Substitutions in a nanobody against Acinetobacter ThiS

The starting design is a 120-residue nanobody that sits with CDR2 across strand residues of the thiamine biosynthesis protein ThiS from Acinetobacter. Every structure and outcome here is computed, and none has been confirmed by experiment.

Target sequence: MSEINIQIEAYGGVTRFLPAETIHLKVENPIQVEQVLNQLIKKHPQAEQAVSLCACAIGENIISRQNTIDLDCTLVLLSPVAGG

Starting design: QVQLVESGGGLVQAGGSLRLSCAASGFTSSSVLMNWFRRAPGKEREFVAAIWGRKAITFYTDSVQGRFTISRDHAKNTVSLQMNSLRPEDTAVYYCAASTPGGMDGLGYWGQGTRVTVSA

Predicted complex (target, then binder):
């Protein structure tokens, strides 16, 4: 029914497969983290392997991919290891 | 100007301990993903440990889990790697690296490295 804006902020090896500009995704509300990542991968298929290896955070808290997002936020992707 | 300077490497017997330090300048280490990597002779660099955010979320490669501890000193803007129960397989040059958002190579800045040698 409604939509929210999710900003993607990426650190580490995954950034090699994503554009340098800040990525914004308009997604359904509510949505699971995993489904946000599926939309990101659809837009940037070359990032699929690297994104699959990332830890996810909102605020400064690690979250699972099953977590539900229901407000505009920044989803942080942390890739300490080289992806792909 | 961004700089990362490692120190604390040396020669140690198996089972011993070393503490590596990485002094950061030109940025605040708590605002980026800080990493330790290592390169053993004849091998490619491999990930060792990382620390992220003010809550100090940590990541470790499996082979060092439980033996190595990454930590941060905000006052000195340094990141440290406490290495306990060292093994000959830990012999490598250890590098500090900082990951910033949007970096072209995924890891923006690297130190020059500090050598760790673990004798049997």

Numbering runs sequentially along each chain, and residues belong to the binder unless marked as the target's. Trp52, Ile57 and Phe59 of CDR2 cover a hydrophobic surface formed by target Ala55, Ala57, Ile62, Val76, Leu78 and Pro80. Leu33, Phe47 and Pro101 extend the contact to target Tyr11 and Val81, while Arg54 and Lys55 hold the target's Glu60 loop.

1. G103V adds a side chain to a CDR3 glycine that grazes target Thr15. The mutant is predicted to associate about as readily as the parent sequence, meaning the best design so far, and is set aside. Val103 also only grazes that threonine, and a new contact between Met104 and target Ala20 brings no evident gain.

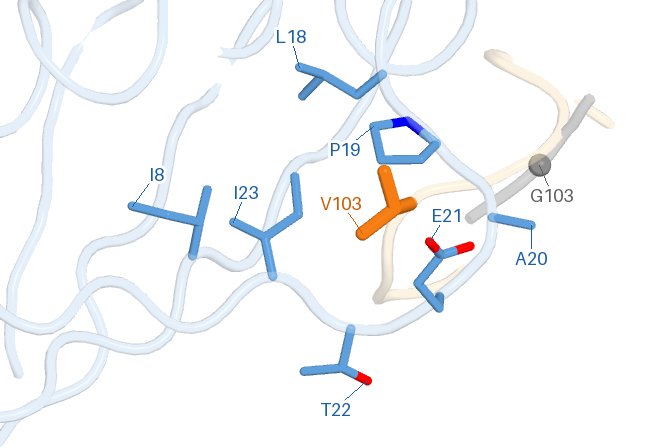
G103V near target Ile8 and Leu18 to Ile23, with the old binder overlaid on the new pose, the old residue gray, the new orange and the target blue. Throughout, dashed lines are the polar contacts of just the one model drawn; the description keeps to bonds found in a majority of the models.

2. R54K/K55T/I57E alters CDR2, where Arg54 and Lys55 make backbone hydrogen bonds to target Glu60, Lys55 bonds to target Asn61, and Ile57 rests on target Ile62. The set is predicted to harm binding and is dropped. The mutant cannot be placed reliably. Removing a positive charge and adding a negative one near an acidic loop may be responsible, though no substitution is isolated.

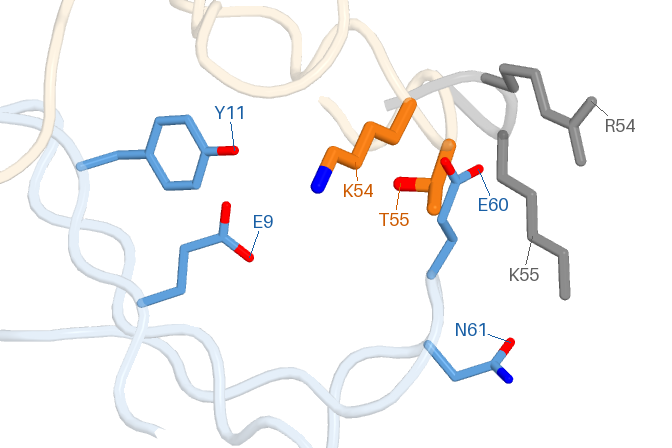
R54K and K55T overlaid on the earlier pose, near target Glu9, Tyr11, Glu60 and Asn61.

3. L33Q replaces the CDR1 leucine lying against target Tyr11 and Pro80. Once it is introduced, the nanobody becomes a far weaker binder in prediction, so leucine stays. No dependable pose emerges. A polar amide probably pays to shed water between two rings that offer little hydrogen bonding in return.

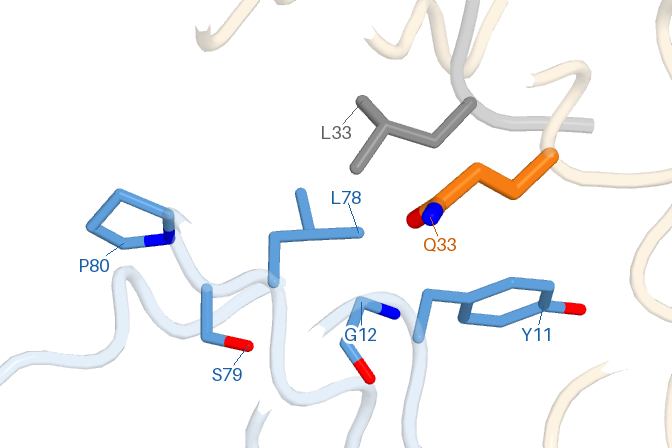
L33Q beside target Tyr11, Leu78 and Pro80.

4. W52F/G106D changes the tryptophan covering target Ala57, Val76 and Leu78, and a CDR3 glycine skimming target Gly12, Gly13, Thr15 and Arg16. With both in place, the mutant is expected to bind less well than the parent sequence and is dropped. Its placement is uncertain, and either reduced hydrophobic cover or crowding at position 106 could contribute.

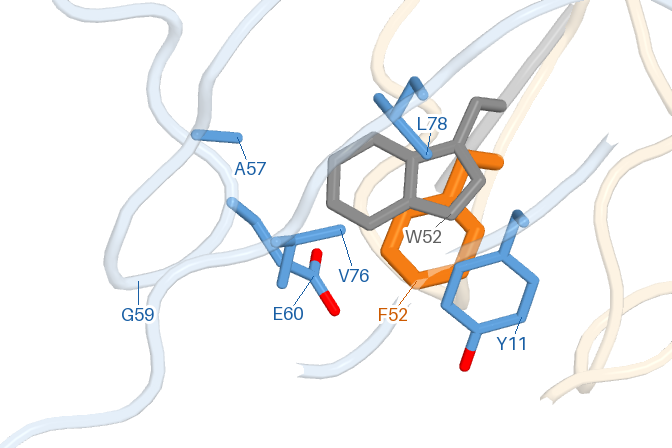
W52F among target Tyr11, Ala57, Val76 and Leu78.

5. S99I enlarges a CDR3 serine in light contact with target Tyr11 and Gly12. The nanobody carrying it underperforms the parent sequence in predicted binding, so serine stays. There is no trustworthy pose, but a branched side chain may be too bulky so near the target backbone.

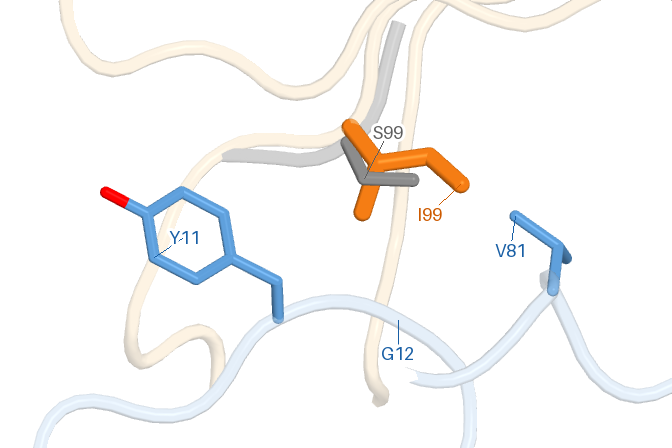
S99I near target Tyr11, Gly12 and Val81.

6. G102I replaces a CDR3 glycine that brushes target Ala10 and Thr15. The mutant is predicted to associate more readily and becomes the parent sequence. Ile102 nestles against target Ala10, Thr15, Leu18 and Ile23, and main-chain hydrogen bonds join it to target Ala10 and join Gly103 to target Ala20. Isoleucine plausibly covers a nonpolar patch while restraining a flexible loop.

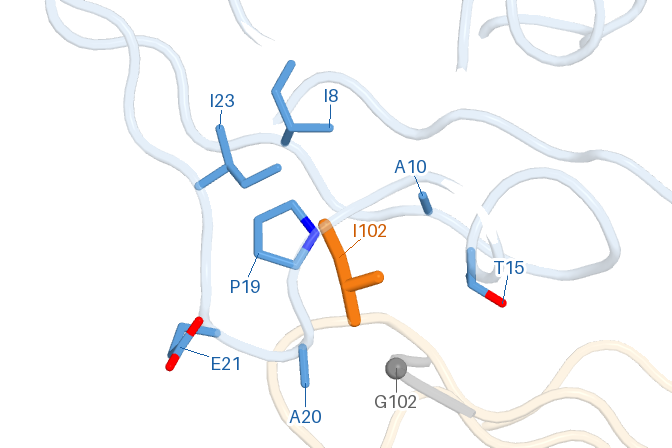
G102I among target Ala10, Thr15, Ala20 and Ile23.

7. L33Q/W52Y/I102Y changes Leu33 on target Tyr11, the newly placed Ile102, and Trp52, which now meets target Tyr11, Ala57, Glu60, Val76 and Leu78. For predicted binding the combination is very harmful, and it is dropped. No reliable complex results. L33Q was very damaging alone and may suffice, so neither tyrosine can be judged.

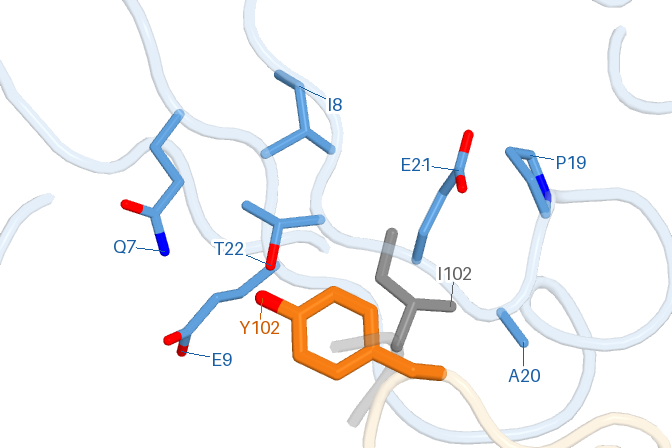
I102Y near target Gln7 to Glu9 and Pro19 to Thr22.

8. W52F/I102R shrinks the same tryptophan and replaces the isoleucine bonded to target Ala10. Once both are introduced, modelled binding weakens, and the parent sequence stands. Phe52 keeps target Tyr11, Val76 and Leu78 but loses target Ala57 and Glu60. Arg102 trades the main-chain bond for hydrogen bonds to the backbone of target Thr15, Leu18 and Pro19. These may not repay the lost packing, although the two effects cannot be separated.

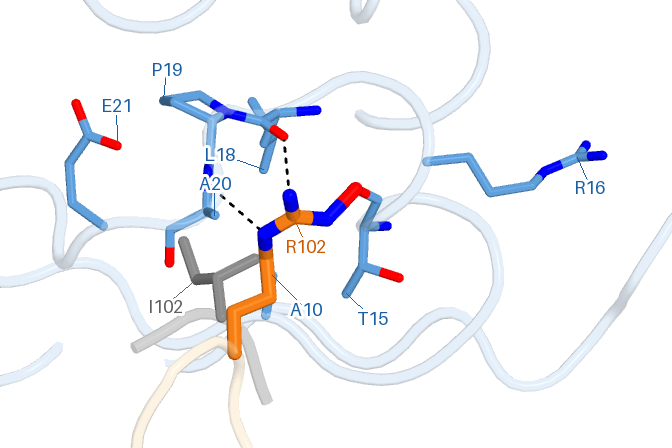
I102R beside target Ala10, Thr15, Leu18, Pro19 and Ala20.

9. A56G trims a CDR2 alanine with no persistent target contact. With it in place, the mutant is expected to roughly match the parent sequence and is not kept. Gly56 also stays clear of ThiS, and Lys55 stops packing against target Glu60 at no apparent cost.

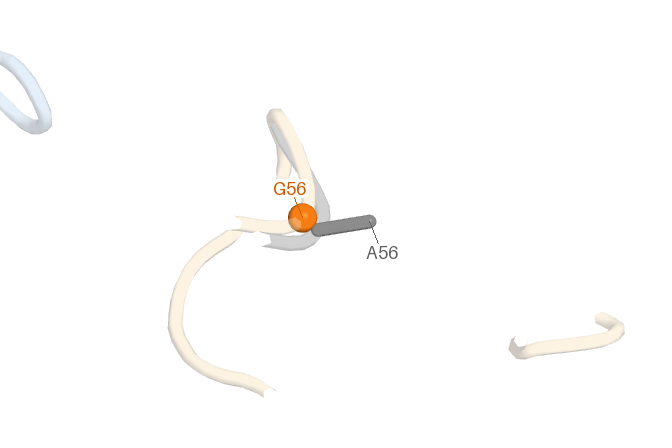
A56G, with no target residue close enough to draw.

10. S31R/M104R replaces a CDR1 serine grazing target Tyr11 and a CDR3 methionine grazing target Ala20. This mutant outperforms the parent sequence in predicted binding and takes its place. Arg31 forms a salt bridge with target Glu9, while Arg104 only brushes target Thr15 and Arg16. Ile57 reaches target Leu78 and Ser99 bonds to the backbone of target Gly12, but Ile102 loses its packing against target Ala10 and Thr15. The salt bridge is a plausible explanation, though neither arginine is tested alone.

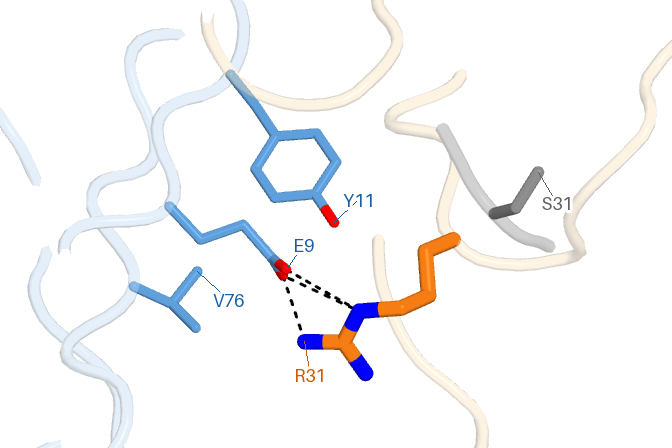
S31R near target Glu9, Tyr11 and Val76.

11. A56G returns in the new parent sequence, where Ala56 still lacks a lasting contact. The mutant is predicted to associate about as readily and is set aside. Gly56 just reaches target Glu60, suggesting that the methyl group matters little.

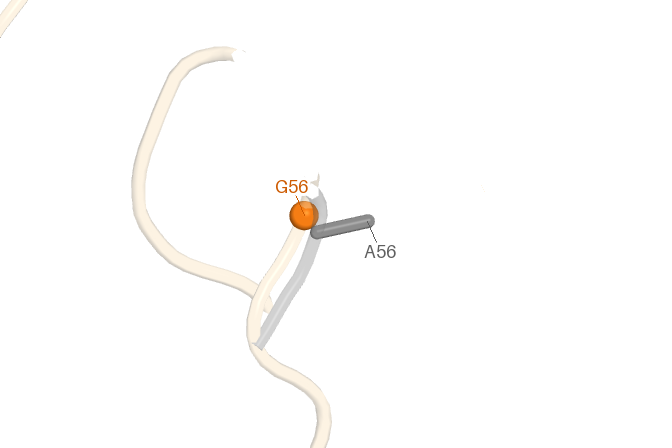
A56G in the arginine-bearing background, with no target residue within drawing range.

12. W52L/I102L/G103M changes Trp52 on target Tyr11, Val76 and Leu78, along with two CDR3 residues now only skimming target Ala20. The set is computed to be very harmful to binding and is dropped. No pose is convincing. Losing the broad aromatic ring is a reasonable suspect, but the CDR3 changes may contribute.

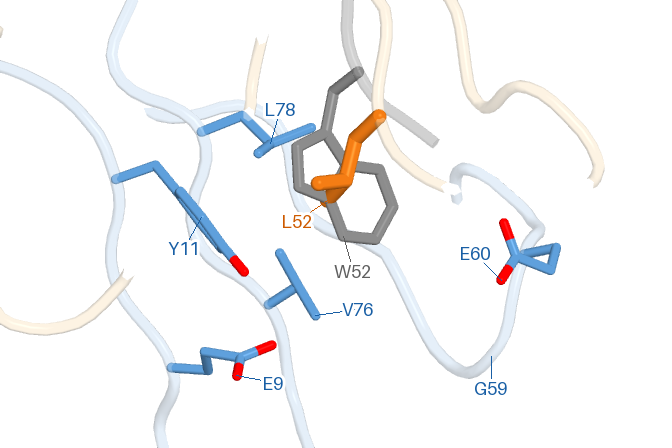
W52L among target Tyr11, Glu60, Val76 and Leu78.

13. T100L replaces a CDR3 threonine lightly touching target Ala10 and Tyr11. Once it is introduced, predicted binding is neither clearly tighter nor weaker, and the parent sequence stands. Leu100 remains peripheral. Arg31 gains a backbone hydrogen bond to target Tyr11, Ser99 packs against that tyrosine, and Asn35 bonds to the backbone of target Pro80. Why these bring no gain is unclear.

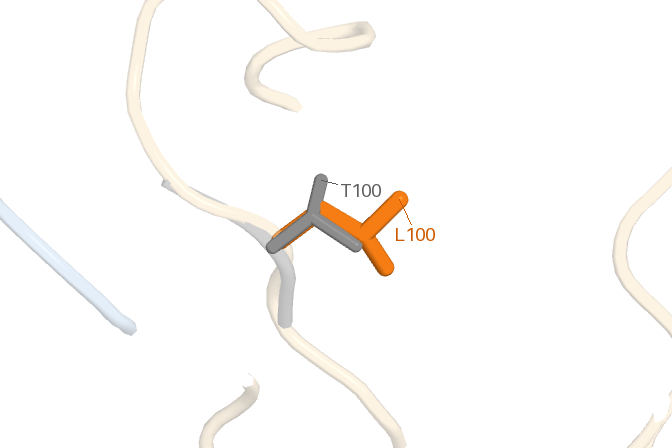
T100L, with no target residue near enough to show.

14. K55L replaces the lysine that lies against target Glu60 and bonds to target Asn61. With leucine in place, the mutant is expected to bind less well, so lysine stays. Leu55 keeps the backbone bond and packing with target Glu60 but loses the bond to target Asn61. This acidic, polar loop probably prefers a positive hydrogen-bond donor.

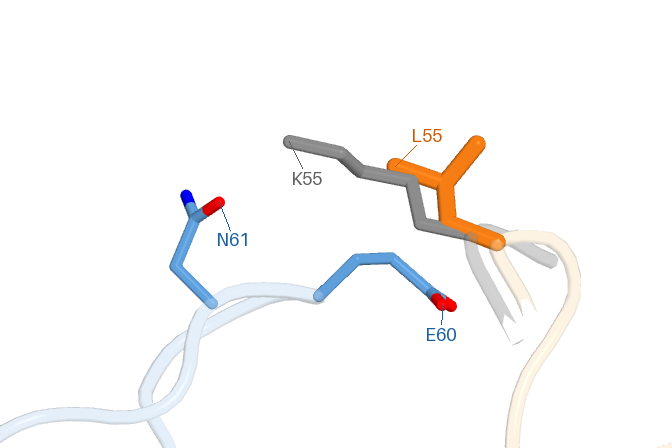
K55L beside target Glu60 and Asn61.

15. A50L/F59N changes CDR2's Ala50, on target Pro80, and Phe59, which spans target Ala55, Leu78 and Pro80. The mutant falls far below the parent sequence in predicted binding and is dropped. Leu50 still meets the proline, but Asn59 has no stable contact, and new contacts from Asn35 and Phe37 to target Val81 do not compensate. Lost aromatic packing is a likely cause, though crowding by Leu50 cannot be excluded.

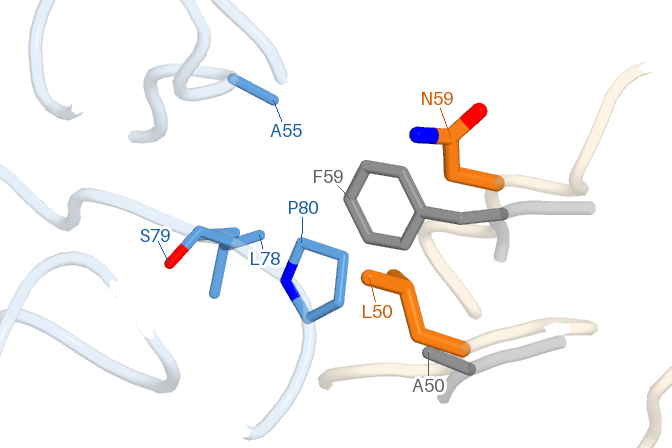
A50L and F59N near target Ala55, Leu78, Ser79 and Pro80.

16. K55G/I102N/D105G removes the lysine on the target's Glu60 loop and alters two CDR3 residues, Ile102 grazing target Ala20 and Thr22, and Asp105 grazing target Thr15 and Arg16. The mutant is predicted to associate less readily and is dropped. Neither glycine holds a contact, Arg54 and Ser99 lose their hydrogen bonds, and Phe59 leaves target Ala55. Asn102, Ser30 and Trp52 gain bonds to target Ala10, Glu60 and Gly59 respectively, apparently too little to offset those losses.

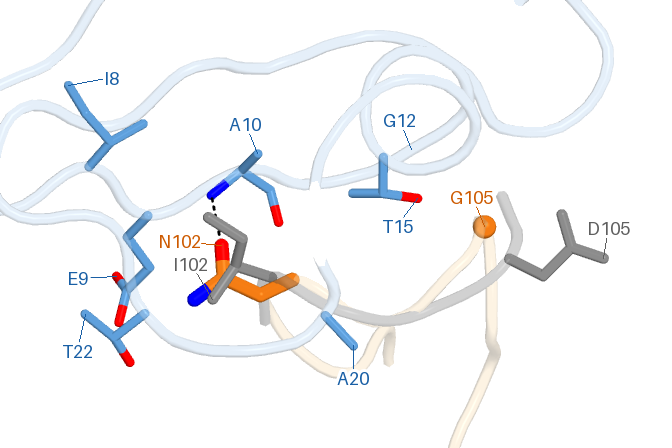
I102N and D105G near target Ala10, Thr15, Ala20 and Thr22.

17. A56G/T100L/P101D combines the two earlier peripheral substitutions with replacement of the CDR3 proline resting on target Glu9 and Tyr11. For predicted binding the set is beneficial, and it is kept. Gly56 and Leu100 barely reach ThiS, while Asp101 retains target Tyr11 but puts a like charge near target Glu9. Asn35 bonds to the backbone of target Pro80, and Leu107 meets target Gly12. A56G and T100L are each neutral alone, so the gain may come from P101D or from the combination. The charge pairing does not explain it, but CDR3 may settle differently without proline.

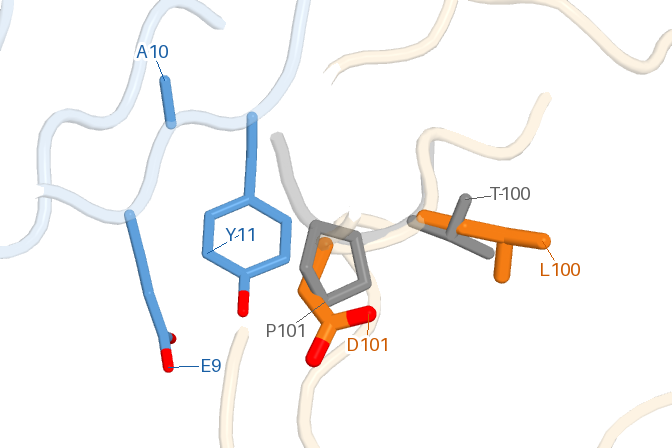
T100L and P101D near target Glu9, Ala10 and Tyr11.

The best design overall carries S31R/A56G/T100L/P101D/G102I/M104R. It has a confidently modelled interface and is predicted to bind far better than the start.

Final design: QVQLVESGGGLVQAGGSLRLSCAASGFTSSRVLMNWFRRAPGKEREFVAAIWGRKGITFYTDSVQGRFTISRDHAKNTVSLQMNSLRPEDTAVYYCAASLDIGRDGLGYWGQGTRVTVSA

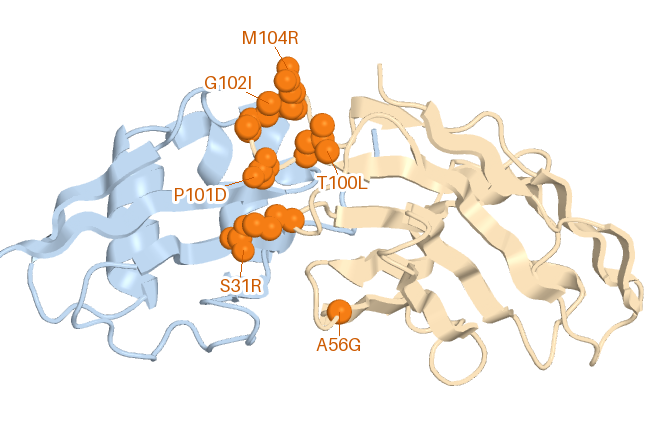
The final complex, with ThiS pale blue, the nanobody pale orange and the side chains that differ from the start as orange spheres.

The predictions favor a hydrophobic core over target Tyr11, Val76, Leu78 and Pro80, with leucine at binder position 33, tryptophan at 52 and phenylalanine at 59, supported by Phe47 and Ile57. Around it they favor positive side chains facing acidic ones, with Lys55 at target Glu60 and, less certainly, Arg31 at target Glu9. In CDR3 they favor a small polar residue at 99 and isoleucine over glycine at 102, although the isoleucine's contacts fade in later models. Positions 56, 100 and 103 tolerate the single substitutions tried.

The clearest things to avoid are a polar amide at 33, branched bulk at 99 and loss of the lysine at 55. Every mutant replacing Trp52 or Phe59 is also predicted to bind worse, though each carries other substitutions too.